User: A loop tryptophan marks the site on my target, a bacterial protein containing a thiol:disulfide interchange protein DsbD N-terminal domain.

Target: MRPKPIPRLLLPLLLAPVLAWAGQVEILDVQARPGGAGRYRFDVTLRHADSGWDHYADKWQVLGPDDRVLGERILLHPHVDEQPFTRSLGGVAVPDGIPAVRIRAHDSVHGWARRQYRVELPR

Starting nanobody: EVQLVESGGGLVQPGRSLTLSCAASGSSFSNTNTGWYRQAPGKQRELVAAIYNGDLYVADSVKGRFTISRDNAKNSIYLQMNSLRPEDTALYYCAREDGYYDDENYWGQGTQVTVSS

Co-folded model of the target and the binder:
Amino acid sequence: MRPKPIPRLLLPLLLAPVLAWAGQVEILDVQARPGGAGRYRFDVTLRHADSGWDHYADKWQVLGPDDRVLGERILLHPHVDEQPFTRSLGGVAVPDGIPAVRIRAHDSVHGWARRQYRVELPR
Amino acid sequence: EVQLVESGGGLVQPGRSLTLSCAASGSSFSNTNTGWYRQAPGKQRELVAAIYNGDLYVADSVKGRFTISRDNAKNSIYLQMNSLRPEDTALYYCAREDGYYDDENYWGQGTQVTVSS
Repeated sequence: MRPKPIPRLLLPLLLAPVLAWAGQVEILDVQARPGGAGRYRFDVTLRHADSGWDHYADKWQVLGPDDRVLGERILLHPHVDEQPFTRSLGGVAVPDGIPAVRIRAHDSVHGWARRQYRVELPR
Repeated sequence: EVQLVESGGGLVQPGRSLTLSCAASGSSFSNTNTGWYRQAPGKQRELVAAIYNGDLYVADSVKGRFTISRDNAKNSIYLQMNSLRPEDTALYYCAREDGYYDDENYWGQGTQVTVSS
């Protein structure tokens, strides 16, 4: 009785292009509240695997028609342990007749996340 | 109401130094995350230096030349800028988070730094 060694051929794991969505900022919730005179406050909840100053969610923007930036919220530091987290931007002027805006979020390594969050503006 | 007032900007020659100050009123800098940002004409506002949980961060573009500090007794933060270069020309802002709730941040009006030969 002789045990025969079976060569284990490690099949090379083809690395799928997981990078397309890996590490991007997720927008979990957006609340828009009117502030008068065509201005709104946005409360934006994000999730991102922040690891420190070399990789973190560093801003988000309110977009109008044709990707016009209506407001920008700079995130002042990494949120390594505070995940998910909510930050706000008030006083955002939105042109008359716009029923909704989009939020996009950015991280310091991957740039703008592909998924945007559409939010209806309250009347 | 929190107010931030930057000062110390000016016109200087390359290689010189400036110290920027940011004084807060209405709330303390202690227990807050805070920093210095700059914006040159036609560019996005960029992080220069920050204080987070007592730790200091300085952006790579100014590392070794700029230093951030905080004086809680004067309710102020400072940016020491050494070996200034023309590319450091910008409007410099201080910013901080809104205390316990962190739902908004506060910005000063900015102080202009111009580095030219």

How do they meet?

Advisor: The complexes are modeled and every binding outcome is a prediction from them, not a measurement. Numbering is sequential along each chain.

Target Trp53 lies against binder Leu47, Ala50, Tyr52 and Tyr57, while framework residues Tyr37 and Trp107 cover target Ile74 and Leu76. Acidic side chains in the binder's CDR3 loop pair with target Arg41 and Arg87. This is our initial working design.

User: What's the binding verdict on Y52K+A95I+R96V?

Advisor: Unfavorable: weaker predicted binding. In CDR2, Lys52 still touches target His77 but loses the tyrosine's contacts with Trp53 and Pro78. Binder Ile95 reaches target Ile74, yet other packing on Ile74 and Leu76 disappears. No single edit can be blamed.

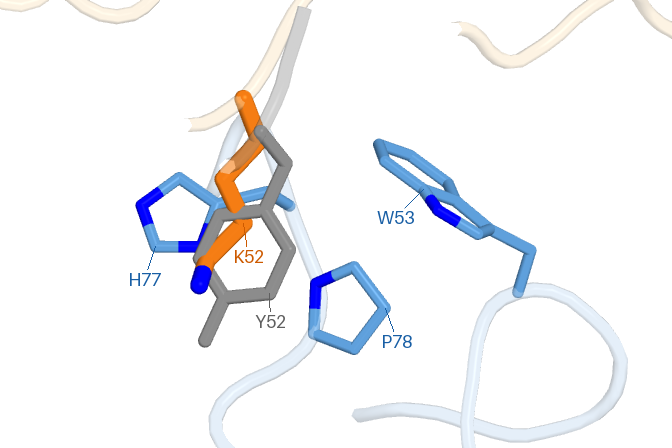
Y52K, with the old side chain gray, the new one orange, and target Trp53, His77 and Pro78 blue. Throughout, dashed lines are the polar contacts of just the one model drawn; some don't hold up in repeat predictions, and the text doesn't count them.

User: What does Y52Q+E97Y+E104Y do to affinity?

Advisor: It sharply reduces predicted affinity. The variant has no reliable placement on the target. Removing the CDR3 glutamates that pair with target Arg87 and Arg41 is a plausible cause.

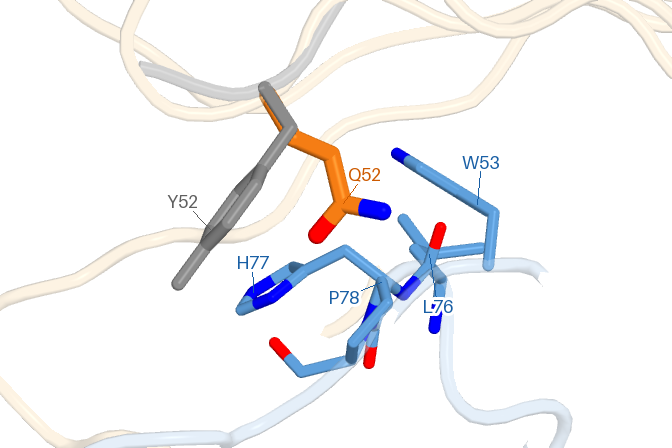
Y52Q, laid onto the earlier design's pose, near target Trp53, His77 and Pro78.

User: Is Y52I+E97D+E104W likely to harm binding?

Advisor: Yes, it is predicted to be very harmful. Again the docking is too uncertain to read. Binder Asp97 keeps its charge with less reach, while Trp104 cannot form the salt bridge to target Arg41.

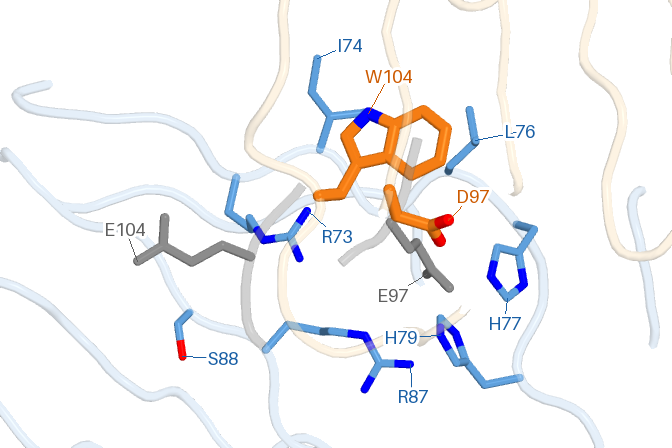
E97D+E104W with target Arg73, His77, Arg87 and Ser88.

User: What's the verdict on D102Y+D103S?

Advisor: Favorable: stronger predicted binding, so both edits join the working design. Binder Asp102 has no stable partner, whereas Tyr102 rests on target Asp43 and Thr86 and hydrogen-bonds through its backbone to Arg41, Thr86 and Ser88. Binder Ser103 gives up a salt bridge to target Arg41 but keeps the backbone bond to Ser88 and adds one to Arg73. CDR3 seems to fit the target strand better.

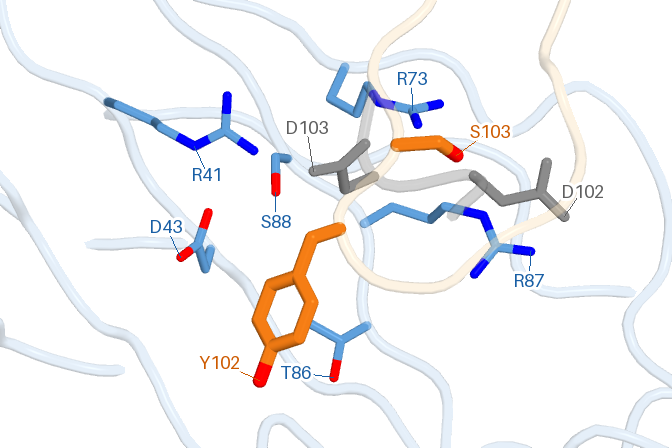
D102Y+D103S with target Arg41, Asp43, Thr86 and Ser88.

User: How does R96F+Y101K+N105W affect affinity?

Advisor: It greatly reduces predicted affinity. Binder Lys101 loses the tyrosine's contacts with target Glu82 and Pro84. Binder Trp105 lies against target Arg73, Ile74 and Leu76, but binder Ser103 and Glu104 lose their hold on target Ser88, suggesting that bulk displaces the loop.

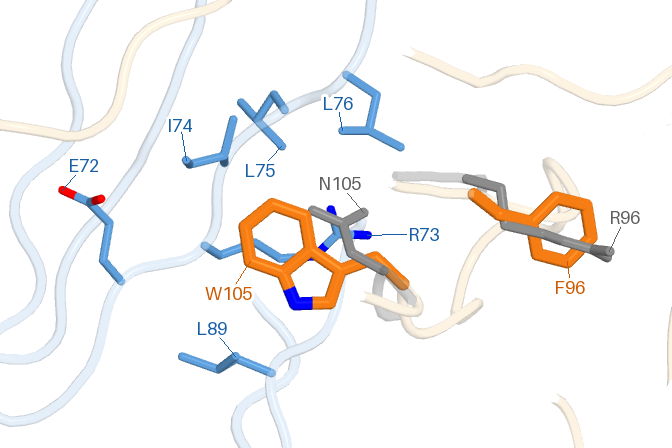
R96F+N105W with target Arg73, Ile74 and Leu76.

User: Is Y52I+Y57H+E104D likely to be harmful?

Advisor: No, it is predicted to be neutral, and the working design stands. Both new CDR2 residues still meet target Trp53, and binder Asp104 retains the salt bridge to target Arg41, though some contacts elsewhere lapse.

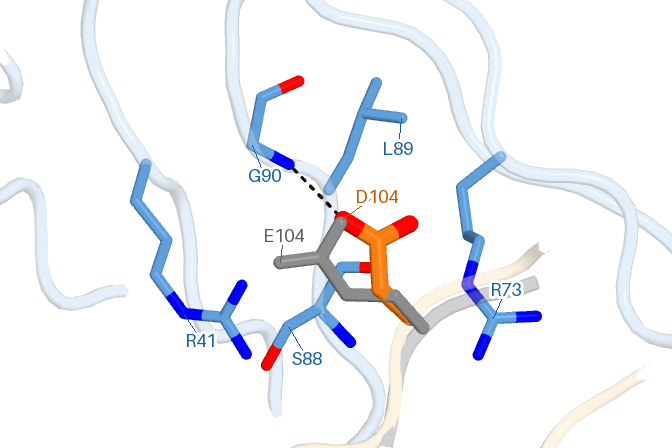
E104D with target Arg41, Leu89 and Gly90.

User: What's the binding verdict on N105A?

Advisor: Favorable: stronger predicted binding, and the edit is kept. Binder Asn105 hydrogen-bonds to target Arg73 and the Ile74 backbone, while alanine simply rests against Arg73. Lost bonds don't explain a gain, but a smaller side chain may let CDR3 settle more easily.

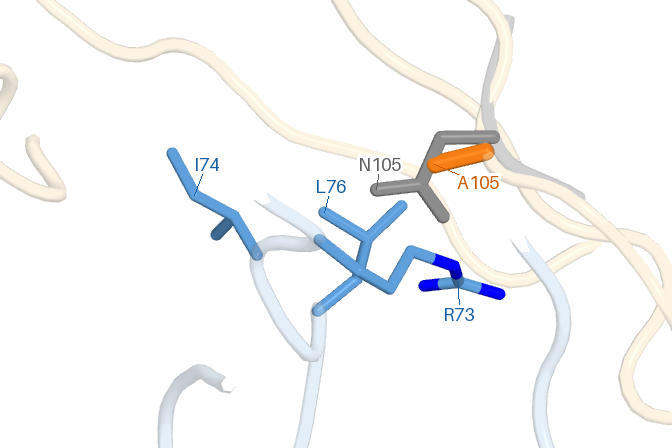
N105A with target Arg73, Ile74 and Leu76.

User: What does Y100E do to affinity?

Advisor: It leaves predicted affinity about the same and is not adopted. Either side chain at this CDR3 position only grazes target Thr86 and Arg87, so the added charge finds no firm partner.

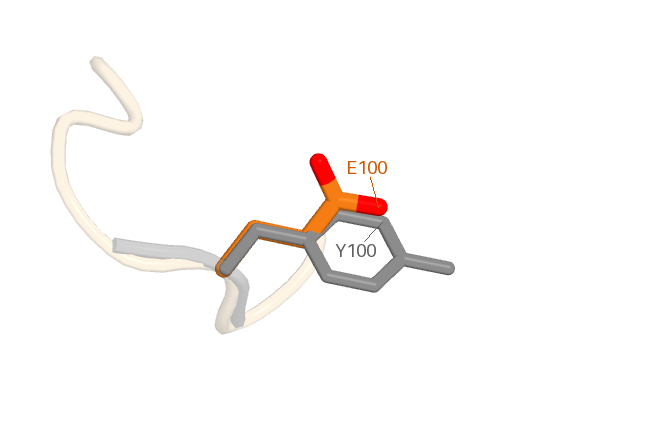
Y100E, with no target residue close enough to draw.

User: Is N33V+Y100T+Y101P likely to hurt binding?

Advisor: No, it is predicted to help, and all three edits carry forward. In CDR1, Val33 trades a hydrogen bond to target His77 for nonpolar contact with Leu76, and binder Tyr52 now bonds to that histidine. The backbone of binder Thr100 bonds to target Arg87. Binder Pro101 makes little contact but may stiffen the loop. The credit cannot be divided.

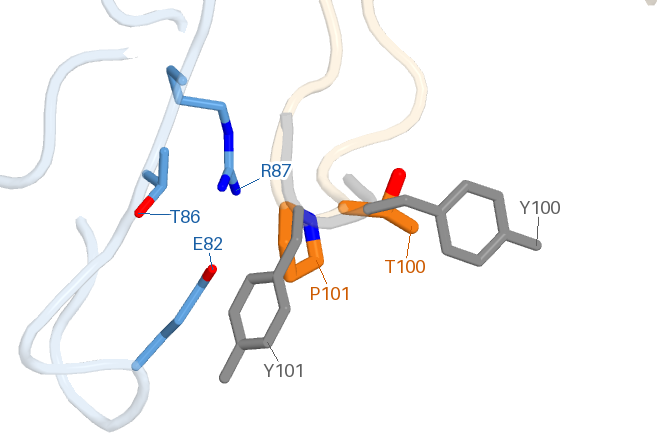
Y100T+Y101P with target Glu82, Thr86 and Arg87.

User: What's the verdict on Y52E+E104D?

Advisor: Unfavorable: weaker predicted binding. Binder Glu52 loses the hydrogen bond to target His77. Binder Asp104 adds a salt bridge to target Arg73 but no longer lies against Ser88 and Leu89, and the extra pairing apparently cannot compensate.

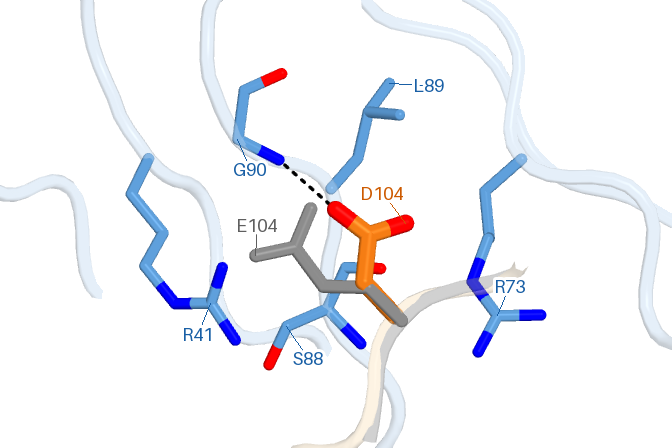
E104D with target Arg41, Arg73, Ser88 and Leu89.

User: How does A105Q change affinity?

Advisor: It reduces predicted affinity sharply. Glutamine bonds to the backbone of target Ile74, but binder Thr100, Ser103 and Glu104 lose contacts with target Arg87 and Ser88. The longer side chain probably levers CDR3 away from that strand.

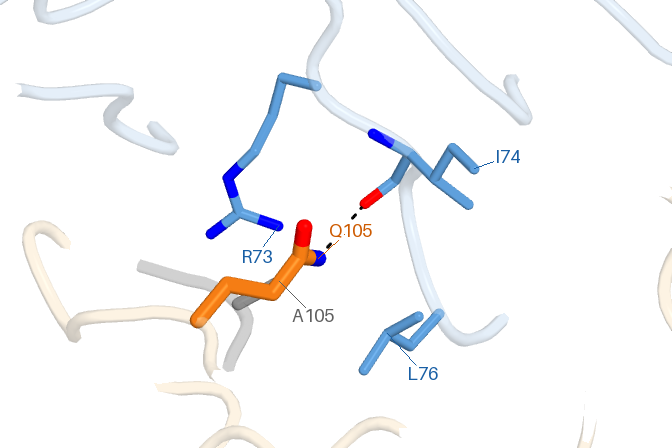
A105Q with target Arg73, Ile74 and Leu76.

User: Is S103Y likely to be harmful?

Advisor: Yes, binding is predicted to weaken. The ring settles against target Arg87, but the CDR3 backbone loses hydrogen bonds to target Arg87 and Arg41. Those bonds seem worth more than the new packing.

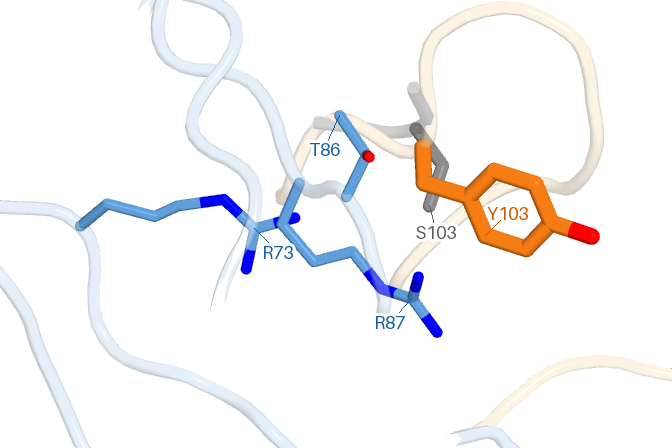
S103Y with target Arg73, Thr86 and Arg87.

User: What's the binding verdict on Y102G+E104D?

Advisor: Unfavorable: weaker predicted binding. Binder Gly102 keeps the backbone bonds but has no ring to cover target Asp43 and Thr86. Binder Asp104 pairs with target Arg73 instead of Arg41. Either change could contribute.

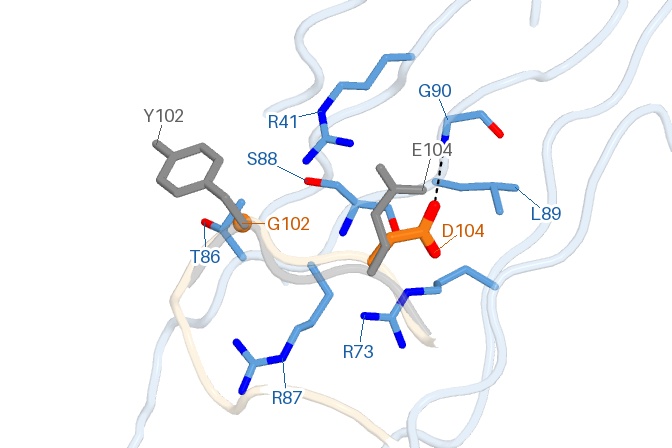
Y102G+E104D with target Arg41, Arg73, Thr86 and Ser88.

User: What does T100W+Y102N+A105E do to affinity?

Advisor: It greatly reduces predicted affinity. Binder Trp100 reaches target Glu82 and binder Glu105 pairs with target Arg73. However, binder Asn102 has no lasting contact, and backbone bonds to target Thr86, Arg87 and Ser88 vanish, as though the loop peels away.

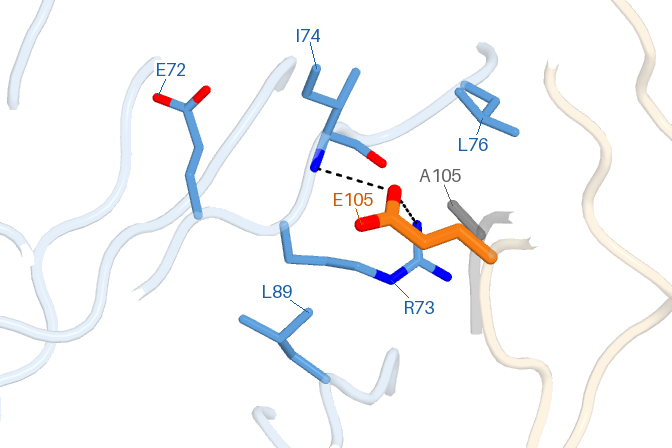
A105E with target Arg73, Ile74 and Leu76.

User: Is Y57I likely to harm binding?

Advisor: No, it is predicted to be neutral, so the working design keeps tyrosine. Isoleucine meets target Trp53 too, suggesting that this CDR2 position needs no aromatic ring.

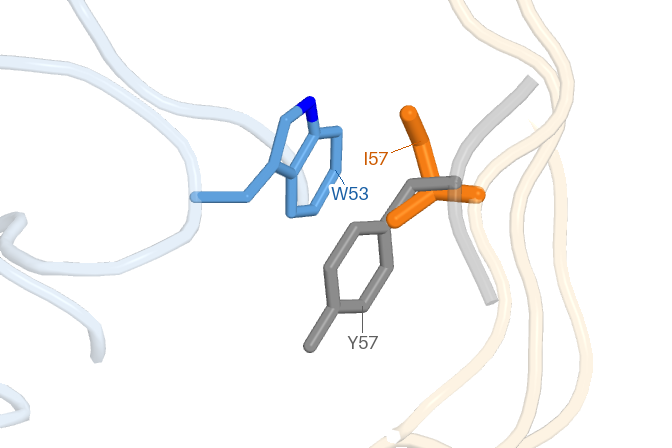
Y57I with target Trp53.

User: What's the verdict on Y57D+Y102Q?

Advisor: Unfavorable: weaker predicted binding. Binder Gln102 retains the backbone bonds and touches target Thr86 but loses Asp43. Binder Asp57 still meets target Trp53, although a charge may suit that ring poorly.

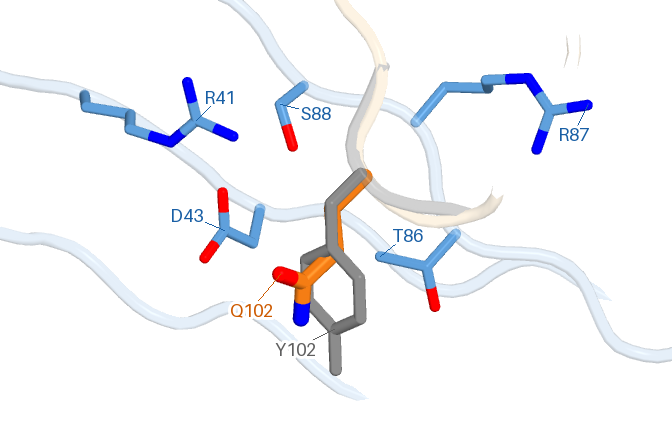
Y102Q with target Arg41, Asp43, Thr86 and Ser88.

User: How does S103Q+A105Y affect affinity?

Advisor: It reduces predicted affinity steeply. Binder Tyr105 bonds to the backbone of target Glu72 and Ile74, but binder Gln103 only brushes its former partners, and CDR3 loses backbone bonds to target Thr86 and Arg87. This again fits crowding at binder position 105.

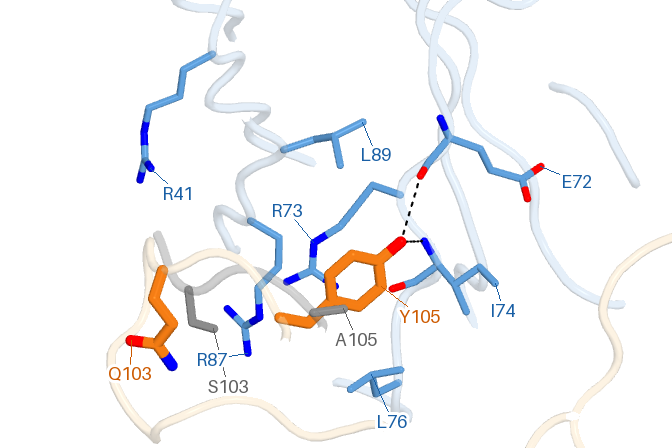
S103Q+A105Y with target Glu72, Arg73, Ile74 and Arg87.

User: Is E97V likely to be harmful?

Advisor: Yes, weaker binding is predicted. Valine preserves contact with target Leu76 but forfeits salt bridges to Arg73 and Arg87, so the negative charge appears to matter here.

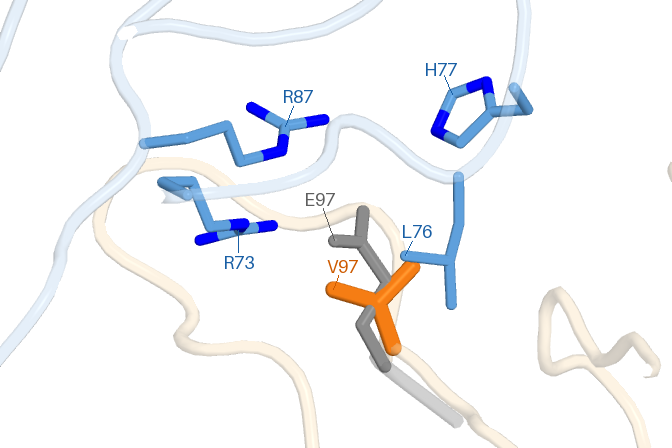
E97V with target Arg73, Leu76 and Arg87.

User: What's the binding verdict on Y57H+Y102F?

Advisor: Indifferent: no real predicted change, and the working design stays. Binder His57 still meets target Trp53, and binder Phe102 reproduces the tyrosine's contacts, suggesting that the hydroxyl is dispensable.

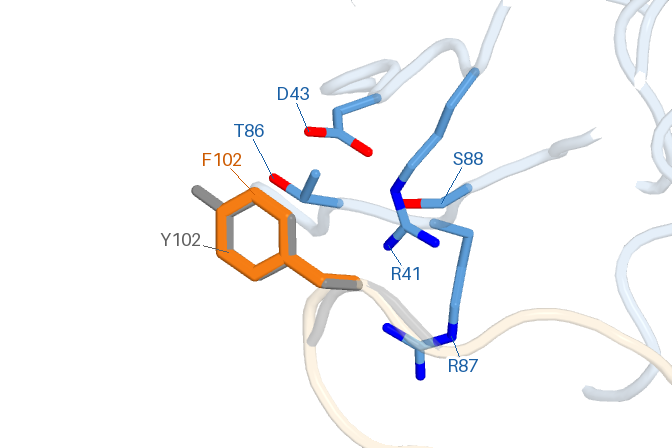
Y102F with target Arg41, Asp43, Thr86 and Ser88.

User: Which design comes out best, and what does this target want?

Advisor: The best carries N33V+Y100T+Y101P+D102Y+D103S+N105A and is predicted to bind far better than the start, with a confidently modeled interface.

Its sequence: EVQLVESGGGLVQPGRSLTLSCAASGSSFSNTVTGWYRQAPGKQRELVAAIYNGDLYVADSVKGRFTISRDNAKNSIYLQMNSLRPEDTALYYCAREDGTPYSEAYWGQGTQVTVSS

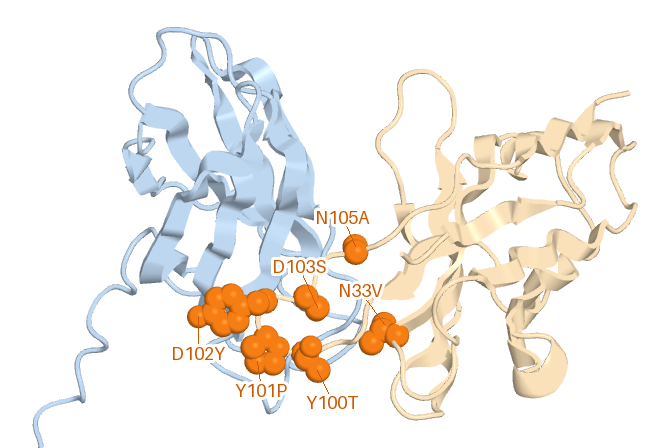
The whole complex, with the target pale blue, the binder pale orange and side chains changed from the start as orange spheres.

The predictions favor a CDR3 whose backbone hydrogen-bonds along target Thr86, Arg87 and Ser88. On the binder, that goes with an aromatic ring at 102, a small residue at 103 and alanine at 105. They also favor glutamate at 97, between target Arg73 and Arg87, and an acid at 104, facing target Arg41.

Around that loop, binder Val33, Tyr37, Ala95 and Trp107 cover the nonpolar patch at target Ile74 and Leu76, and binder Tyr52 bonds to target His77. Binder Leu47, Ala50 and position 57 meet target Trp53, with tyrosine, histidine or isoleucine tolerated at 57.

The predictions argue against enlarging binder positions 103 or 105 and removing the charge at 97. Combined edits also cast doubt on losing the ring at 102 or placing charges at 52 or 57. Here, a new side-chain contact tends to be a poor trade when it costs the loop its backbone hydrogen bonds.